Scientist: The starting design is a 76-residue minibinder against YwqN, an NAD(P)H-dependent FMN-containing oxidoreductase from Gammaproteobacteria.

Target: MGVTPMNKVIIFGSSRSFGNTRKVVDEILGHSGIELIDLNEFNIGLFDYEYRNRNDDFIPLIEKLIAYDTWIIATPVYWYSMSTQHKIFFDRFSDLLKIRKDLGRKLRSKKLFVIASFQSSYPRGFEDIFEQICEYIGMEYLGSSFFYSGIENAEFLQNNILHVEKMKLDILS

Starting binder: GAEMMRRVSNLLEEVMDAVYNGEATPEVLREFIAETKAKMEEIEAIGEKSERDKKAYKLAQIILNYLQKALEEALQ

This is the structural model for those sequences.
């Protein structure tokens, strides 16, 4: 049995839609049939305590995402953490705890994996953020793969080749 | 199982760190090759291999192939 791409979705978020993080995703998973959702293509407003943005794209996006068993977060490391796009996305999980609890309950037992690129230093504590989110929501954190992206040239994937191969083993097998 | 996969993954990180820092000389590459082969022998010696052990072996093969190619190129 090969890869089952209908069970997995890539949730991509970056200030550069076609930067090095996207290159890694496209090279490794672009031929896998796994769907990619680019958060930049959705109108997702900031969290607010009165849920004034409840009719934007966040809830419809979640309704689409609950069909997938495994969520693959693809993000550069920005200031030791996830991209702004992902931060907004996760902040809006508050909607799923308050005004759409039915959708929040559907996240239980889903799996989460993180693909992260960094330019300078390995971000200590980065994984703890996702582990805590998963623990609170009831998702299973599968782990992360980190890729050095300090060189923006044709050799980027070659300079990360072993990380790419490990990620394939972690995700596709 | 999980311990062997972790040990091979740590080796992967050491190899990529050496390459990233420009420290992958032929001597360093030969040391990594020997270490990778030793880990493959350890996995081969496991009587009944878990799926994690099989993944660890496959990852070690990938690391070995990379190192052998890198050494060939460094010697040209």
């Amino acid at each position: 049995m090969g890869v089952t791409p209908m069970n997995k979705v890539i949730i991509f978020g970056s200030s550069r839609s076609f930067g090095n993080t996207r290159k890694v995703v496209d090279e490794i998973l672009g031929h896998s049939g796994i769907e990619l959702i680019d958060l930049n293509e959705f109108n997702i407003g900031l969290f607010d305590y009165e849920y004034r943005n409840r009719n934007d794209d966040f809830i419809p996006l979640i309704e689409k995402l609950i069909a997938y068993d495994t969520w693959i977060i693809a993000t550069p490391v920005y200031w030791y953490s996830m991209s702004t796009q992902h931060k907004i996305f996760f902040d809006r999980f508050s909607d799923l705890l308050k005004i759409r609890k039915d959708l929040g309950r559907k996240l239980r037992s889903k799996k989460l994996f993180v693909i992260a690129s960094f330019q300078s230093s390995y971000p200590r504590g980065f994984e703890d953020i996702f582990e805590q989110i998963c623990e609170y929501i009831g998702m299973e954190y599968l782990g992360s793969s980190f890729f050095y992206s300090g060189i923006e040239n044709a050799e980027f994937l070659q300079n990360n080749i072993l990380h790419v191969e490990k990620m394939k083993l972690d995700i596709l097998s | 199982g999980a311990e062997m996969m972790r040990r091979v993954s740590n080796l992967l990180e050491e190899v990529m760190d050496a390459v990233y820092n420009g420290e992958a000389t032929p001597e360093v590459l030969r040391e990594f090759i020997a270490e990778t082969k030793a880990k493959m022998e350890e996995i081969e010696a496991i009587g009944e291999k878990s799926e994690r052990d099989k993944k660890a072996y496959k990852l070690a093969q990938i690391i070995l192939n990379y190192l052998q190619k890198a050494l060939e190129e460094a010697l040209q």

How does it sit?

Colleague: Binder helices 1 and 3 rest on a target helix. From helix 1, L12, V15 and M16 gather around target L162, with L12 also reaching K166 and M16 reaching H163. From helix 3, I62 meets target E165, and Y66 covers I161 and L162. Every structure and outcome here is computed, with nothing measured in a lab.

Scientist: Would L12->H/K58->P strengthen the grip on the target?

Colleague: No, the predicted grip weakens. L12 lay against target L162 and K166, K58 had no stable contact, and the variant cannot be placed reliably. Histidine is more polar than leucine and proline disrupts helices, so either could be responsible.

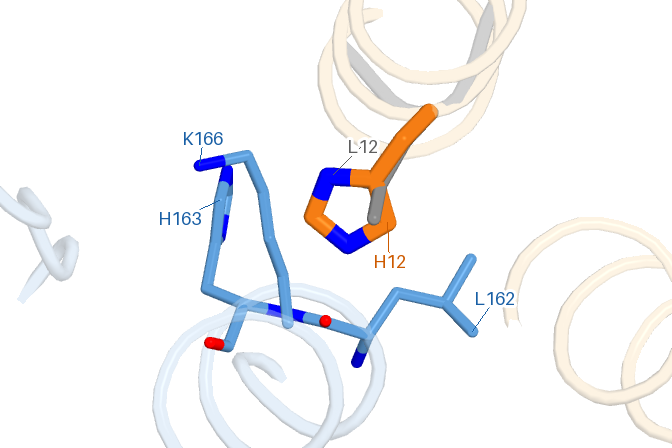
L12->H overlaid on the earlier pose near target L162, H163 and K166, with the old side chain gray, the new orange and target residues blue. Dashes in these pictures mark polar contacts in a single prediction; a bond that most other predictions lack is treated as absent in the text.

Scientist: Does L59->Q improve complementarity?

Colleague: No, predicted binding worsens and the pose becomes uncertain. L59 only grazes target L169, but its hydrophobic side chain may support that edge or the binder's own fold.

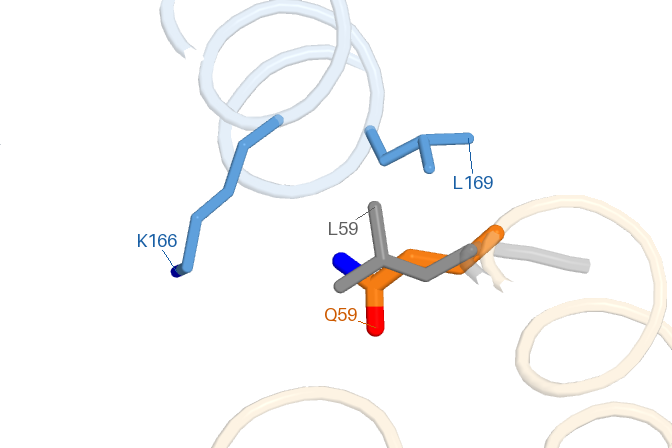
L59->Q beside target K166 and L169.

Scientist: Gain, loss or no change from N10->W?

Colleague: A predicted gain, making this the working design. Neither side chain at this helix 1 position holds a steady target contact. The pose shifts and binder Y20 picks up target I151, so the benefit may be indirect.

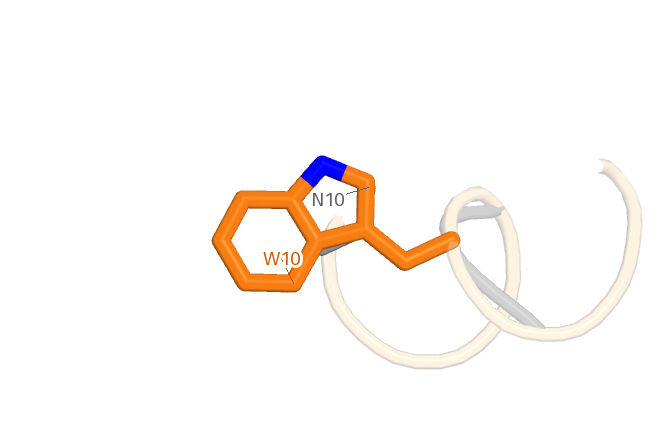
N10->W with the old binder overlaid on the new pose and no target residue close enough to draw.

Scientist: Is the Y66->E variant expected to keep, gain or lose binding?

Colleague: It is expected to lose a great deal, with no dependable pose. The ring covered target I161 and L162, a greasy surface that probably suits a carboxylate poorly.

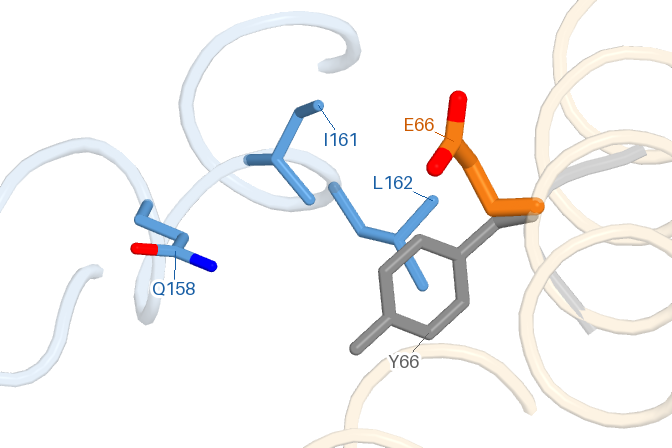
Y66->E beside target Q158, I161 and L162.

Scientist: Is the I63->L variant a poorer binder than the working design?

Colleague: Yes, it is predicted to be poorer. Both side chains reach from helix 3 to target L162, so the contacts don't explain it. Perhaps isoleucine's branching fits better.

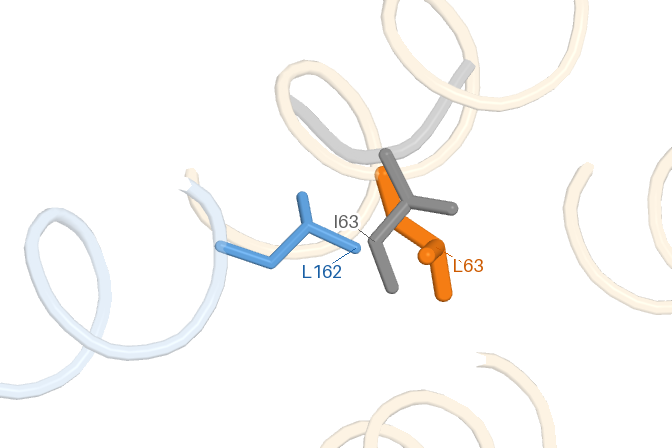
I63->L beside target L162.

Scientist: Does binding rise after E13->Q/Y66->N?

Colleague: No, predicted binding falls sharply, and no convincing pose emerges. On helix 1, E13 touched target Y122 and hydrogen-bonded to H163. Losing Y66's cover over target I161 and L162 could be enough, given the earlier glutamate result.

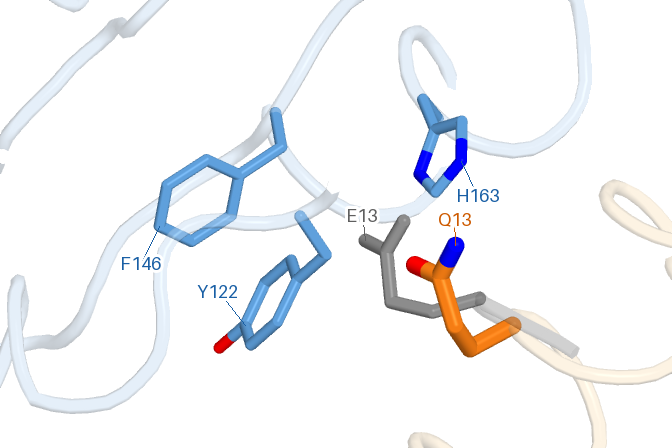
E13->Q beside target Y122, F146 and H163.

Scientist: Would L12->F/K58->N tighten the hold?

Colleague: No, the modelled hold is far weaker and the placement unreliable. In the working design, L12 nestles against target L162, H163 and K166, while K58 on helix 3 lies along L169. A ring may crowd the first site, or asparagine may fall short at the second.

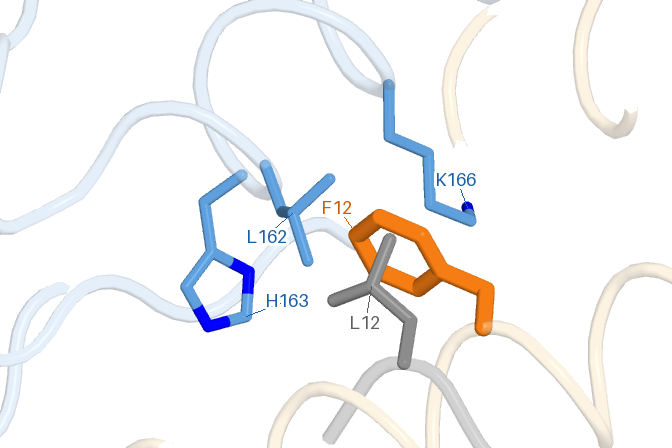
L12->F beside target L162, H163 and K166.

Scientist: Does Y20->W/K55->I improve the fit?

Colleague: No, predicted binding is much worse, with no settled pose. Y20 on helix 1 rested on target Y148 and I151, and K55 on helix 3 hydrogen-bonded to S173. Tryptophan adds bulk and isoleucine cannot make that bond, but their effects aren't separable.

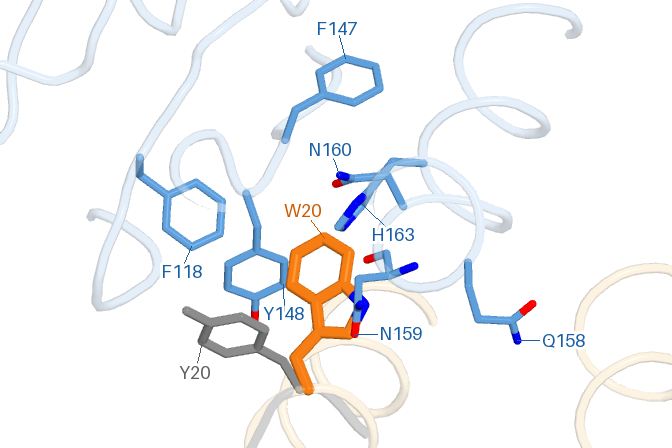
Y20->W overlaid on the earlier pose, near target residues including Y148, N159 and N160.

Scientist: Gain, loss or no change from I62->Y?

Colleague: A large predicted loss, leaving the pose in doubt. I62 sat against target E165, where there may be too little room for tyrosine.

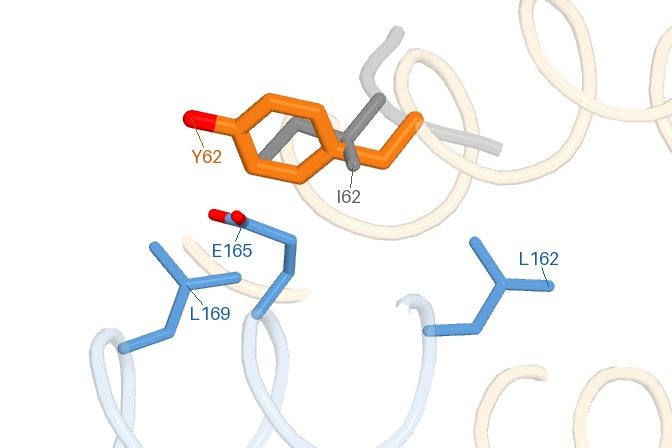
I62->Y beside target L162, E165 and L169.

Scientist: Should S9->Q/K55->G keep, gain or lose binding?

Colleague: It is expected to lose heavily, and cannot be docked with confidence. S9 on helix 1 only brushed target K166. Glycine removes K55's bond to target S173 and may loosen the helix, though glutamine could also contribute.

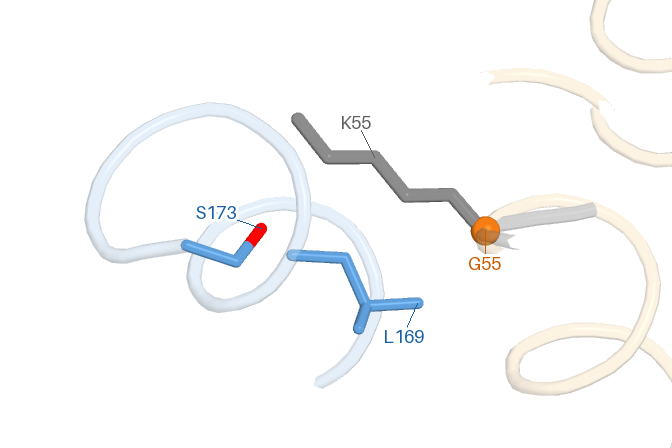
K55->G overlaid on the earlier pose near target L169 and S173.

Scientist: Is the Y20->F/K55->F variant a poorer binder?

Colleague: Yes, far poorer in the prediction, again without a reliable pose. Position 20, which met target Y148 and I151, loses just a hydroxyl, while position 55 loses the amine that bonded to S173. Suspicion grows around K55, though these paired edits cannot settle it.

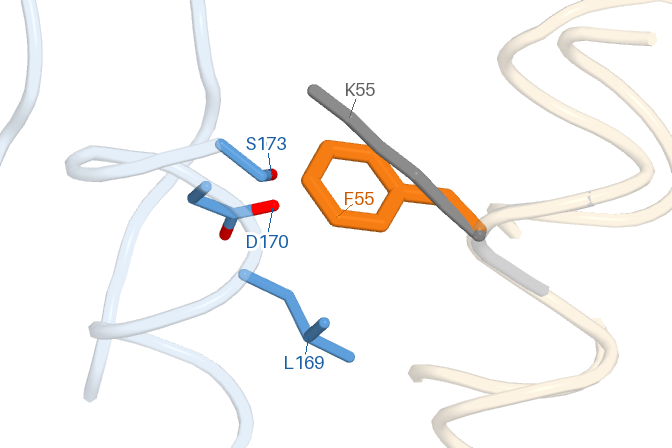
K55->F overlaid on the earlier pose near target L169, D170 and S173.

Scientist: Does binding rise after R6->N/R52->F?

Colleague: No, computed binding falls. On helix 1, R6's salt bridge to target E131 disappears, and on helix 3, R52's faint contact with target L142 goes too. Binder Y20 gains a hydrogen bond to target Y148, but the lost charge pair plausibly matters more.

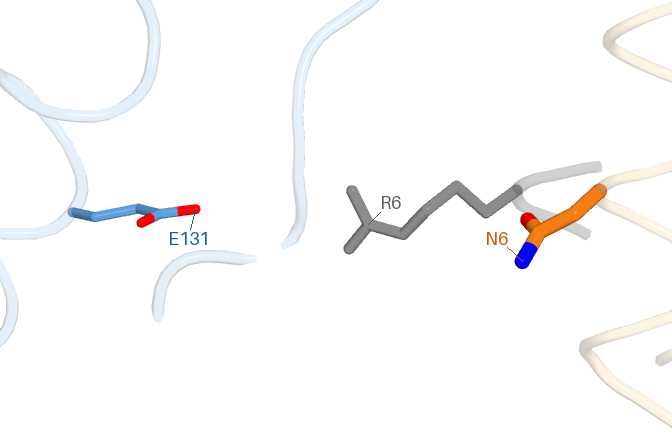
R6->N beside target E131.

Scientist: Would E13->Y/R52->K strengthen the grip?

Colleague: Yes, the predicted grip is much stronger, and this becomes the working design. Y13 still touches target Y122 and H163, adds F146, and hydrogen-bonds to E127 instead of H163. An aromatic ring with a polar tip seems well suited there. K52 makes no lasting contact, while K55 gains a salt bridge to target D170. Tyrosine is the likelier cause, though it isn't isolated.

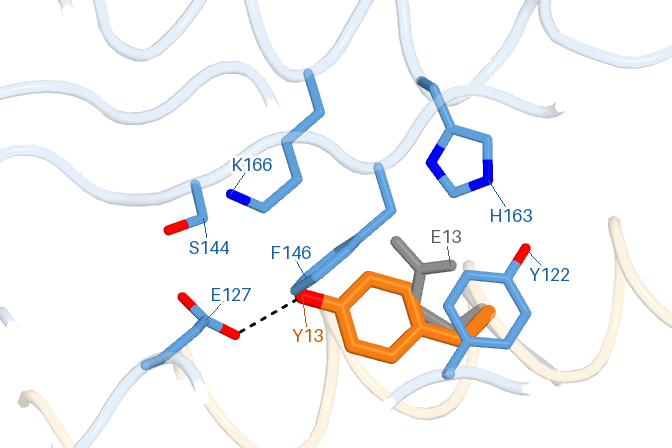
E13->Y among target residues including Y122, E127, F146 and H163.

Scientist: Does M16->R/I62->T improve complementarity?

Colleague: No, modelled binding worsens greatly and the pose is unresolved. M16 lay against target N160, L162 and H163, and I62 against E165. Arginine may be too large for the first site, or threonine too small and polar for the second.

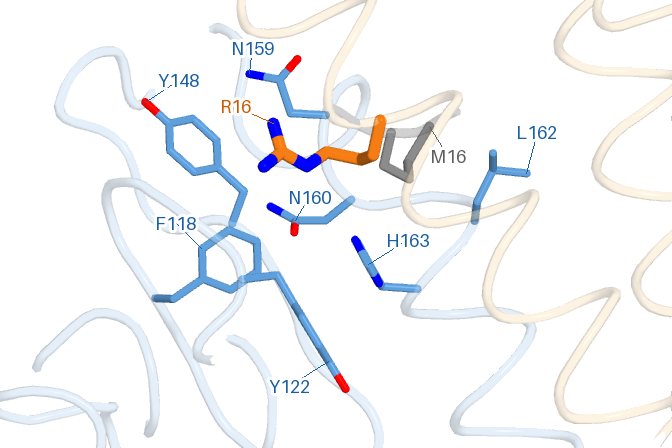
M16->R among target residues including N160, L162 and H163.

Scientist: Gain, loss or no change from M16->Q/Y20->R?

Colleague: A predicted gain, and the new working design. Q16 keeps methionine's contacts, adds target N159, and hydrogen-bonds to the backbone of I161 and L162. An amide of similar length plausibly satisfies backbone groups there. R20 retains tyrosine's contacts with target Y148, I151 and N159, and binder D17 now meets Y122. Neither edit can take sole credit.

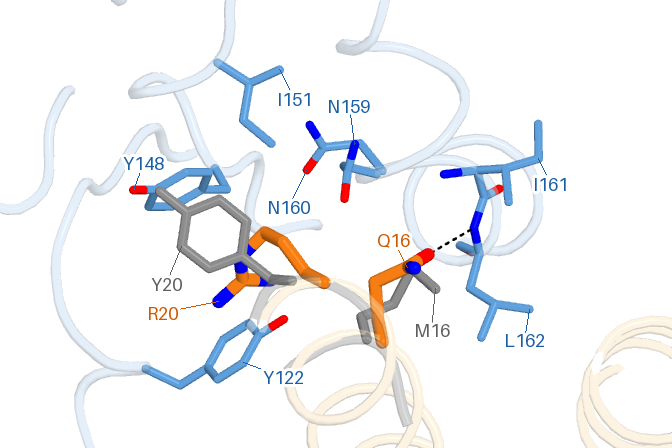
M16->Q/Y20->R among target residues including Y148, I151, N159, I161 and L162.

Scientist: Is K55->Y expected to keep, gain or lose binding?

Colleague: It is expected to lose substantially. Tyrosine keeps lysine's contact with target L169 and even hydrogen-bonds to D170, but the pose shifts. Every replacement so far has removed the positive charge, so a flexible cation may be what suits this spot.

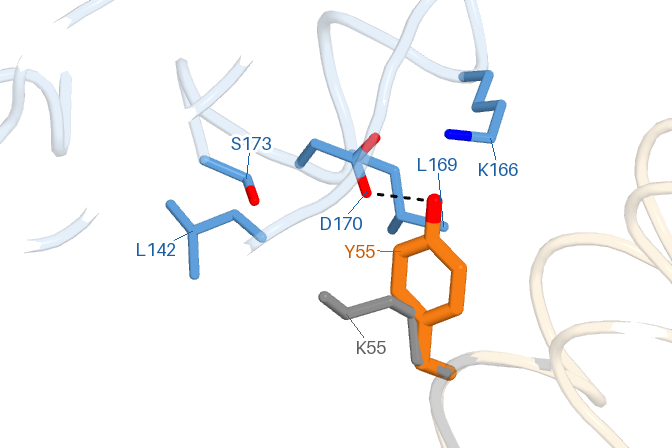
K55->Y among target residues including L169, D170 and S173.

Scientist: Is the Y13->E/D17->Q variant poorer than the working design?

Colleague: Yes, much poorer by prediction. E13 touches target Y122 and bonds to H163, but gives up F146, K166 and the bond to E127. Q17, also on helix 1, loses target Y122, and Q16 loses H163. That supports the ring's importance, although the second edit may share the blame.

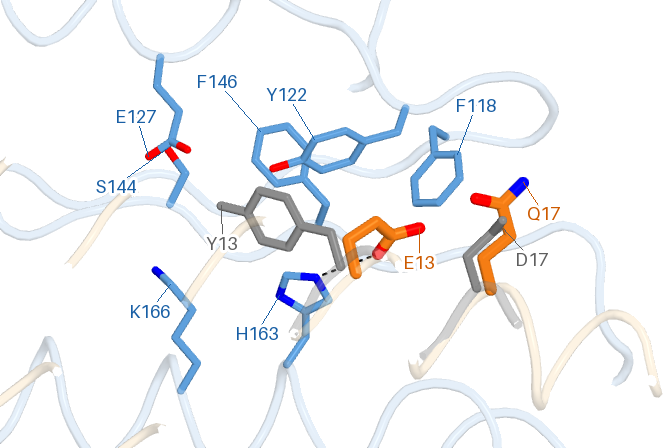
Y13->E/D17->Q among target residues including Y122, E127, F146 and H163.

Scientist: Which design comes out best overall?

Colleague: The one carrying N10->W/E13->Y/M16->Q/Y20->R/R52->K. It has a confidently modelled interface and is predicted to bind far better than the start.

Final binder: GAEMMRRVSWLLYEVQDAVRNGEATPEVLREFIAETKAKMEEIEAIGEKSEKDKKAYKLAQIILNYLQKALEEALQ

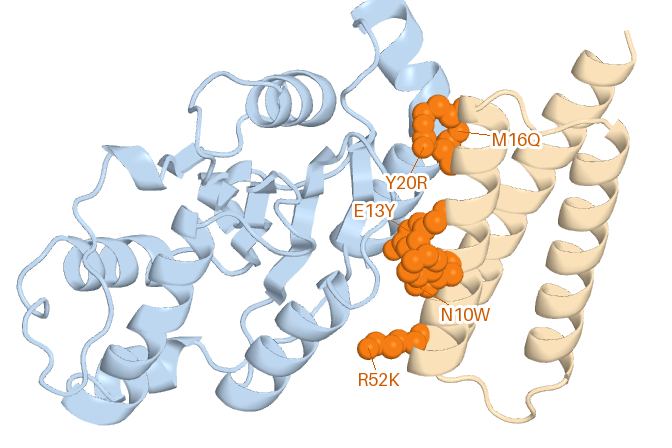
The final complex, with the target pale blue, the binder pale orange and side chains that differ from the start as orange spheres.

Scientist: So what does this target want from a binder?

Colleague: The predictions favor hydrophobic cover around target I161 and L162, from binder L12, V15 and Y66, with isoleucines kept at 62 and 63. Binder K55, K58 and L59 line target L169.

Along helix 1, they favor tyrosine at 13 for the target's aromatic patch and E127, and glutamine at 16 for its backbone, paired with arginine at 20 against Y148 and I151. In the final model, W10 rests on target Y122 and R124, D17 also meets Y122, and R6 forms salt bridges with D128 and E131.

They disfavor polar replacements at 59 and 66, a bulky ring at 62, and giving up lysine at 55. Replacing L12 or R6 also looks unfavorable, though that evidence comes only from paired edits.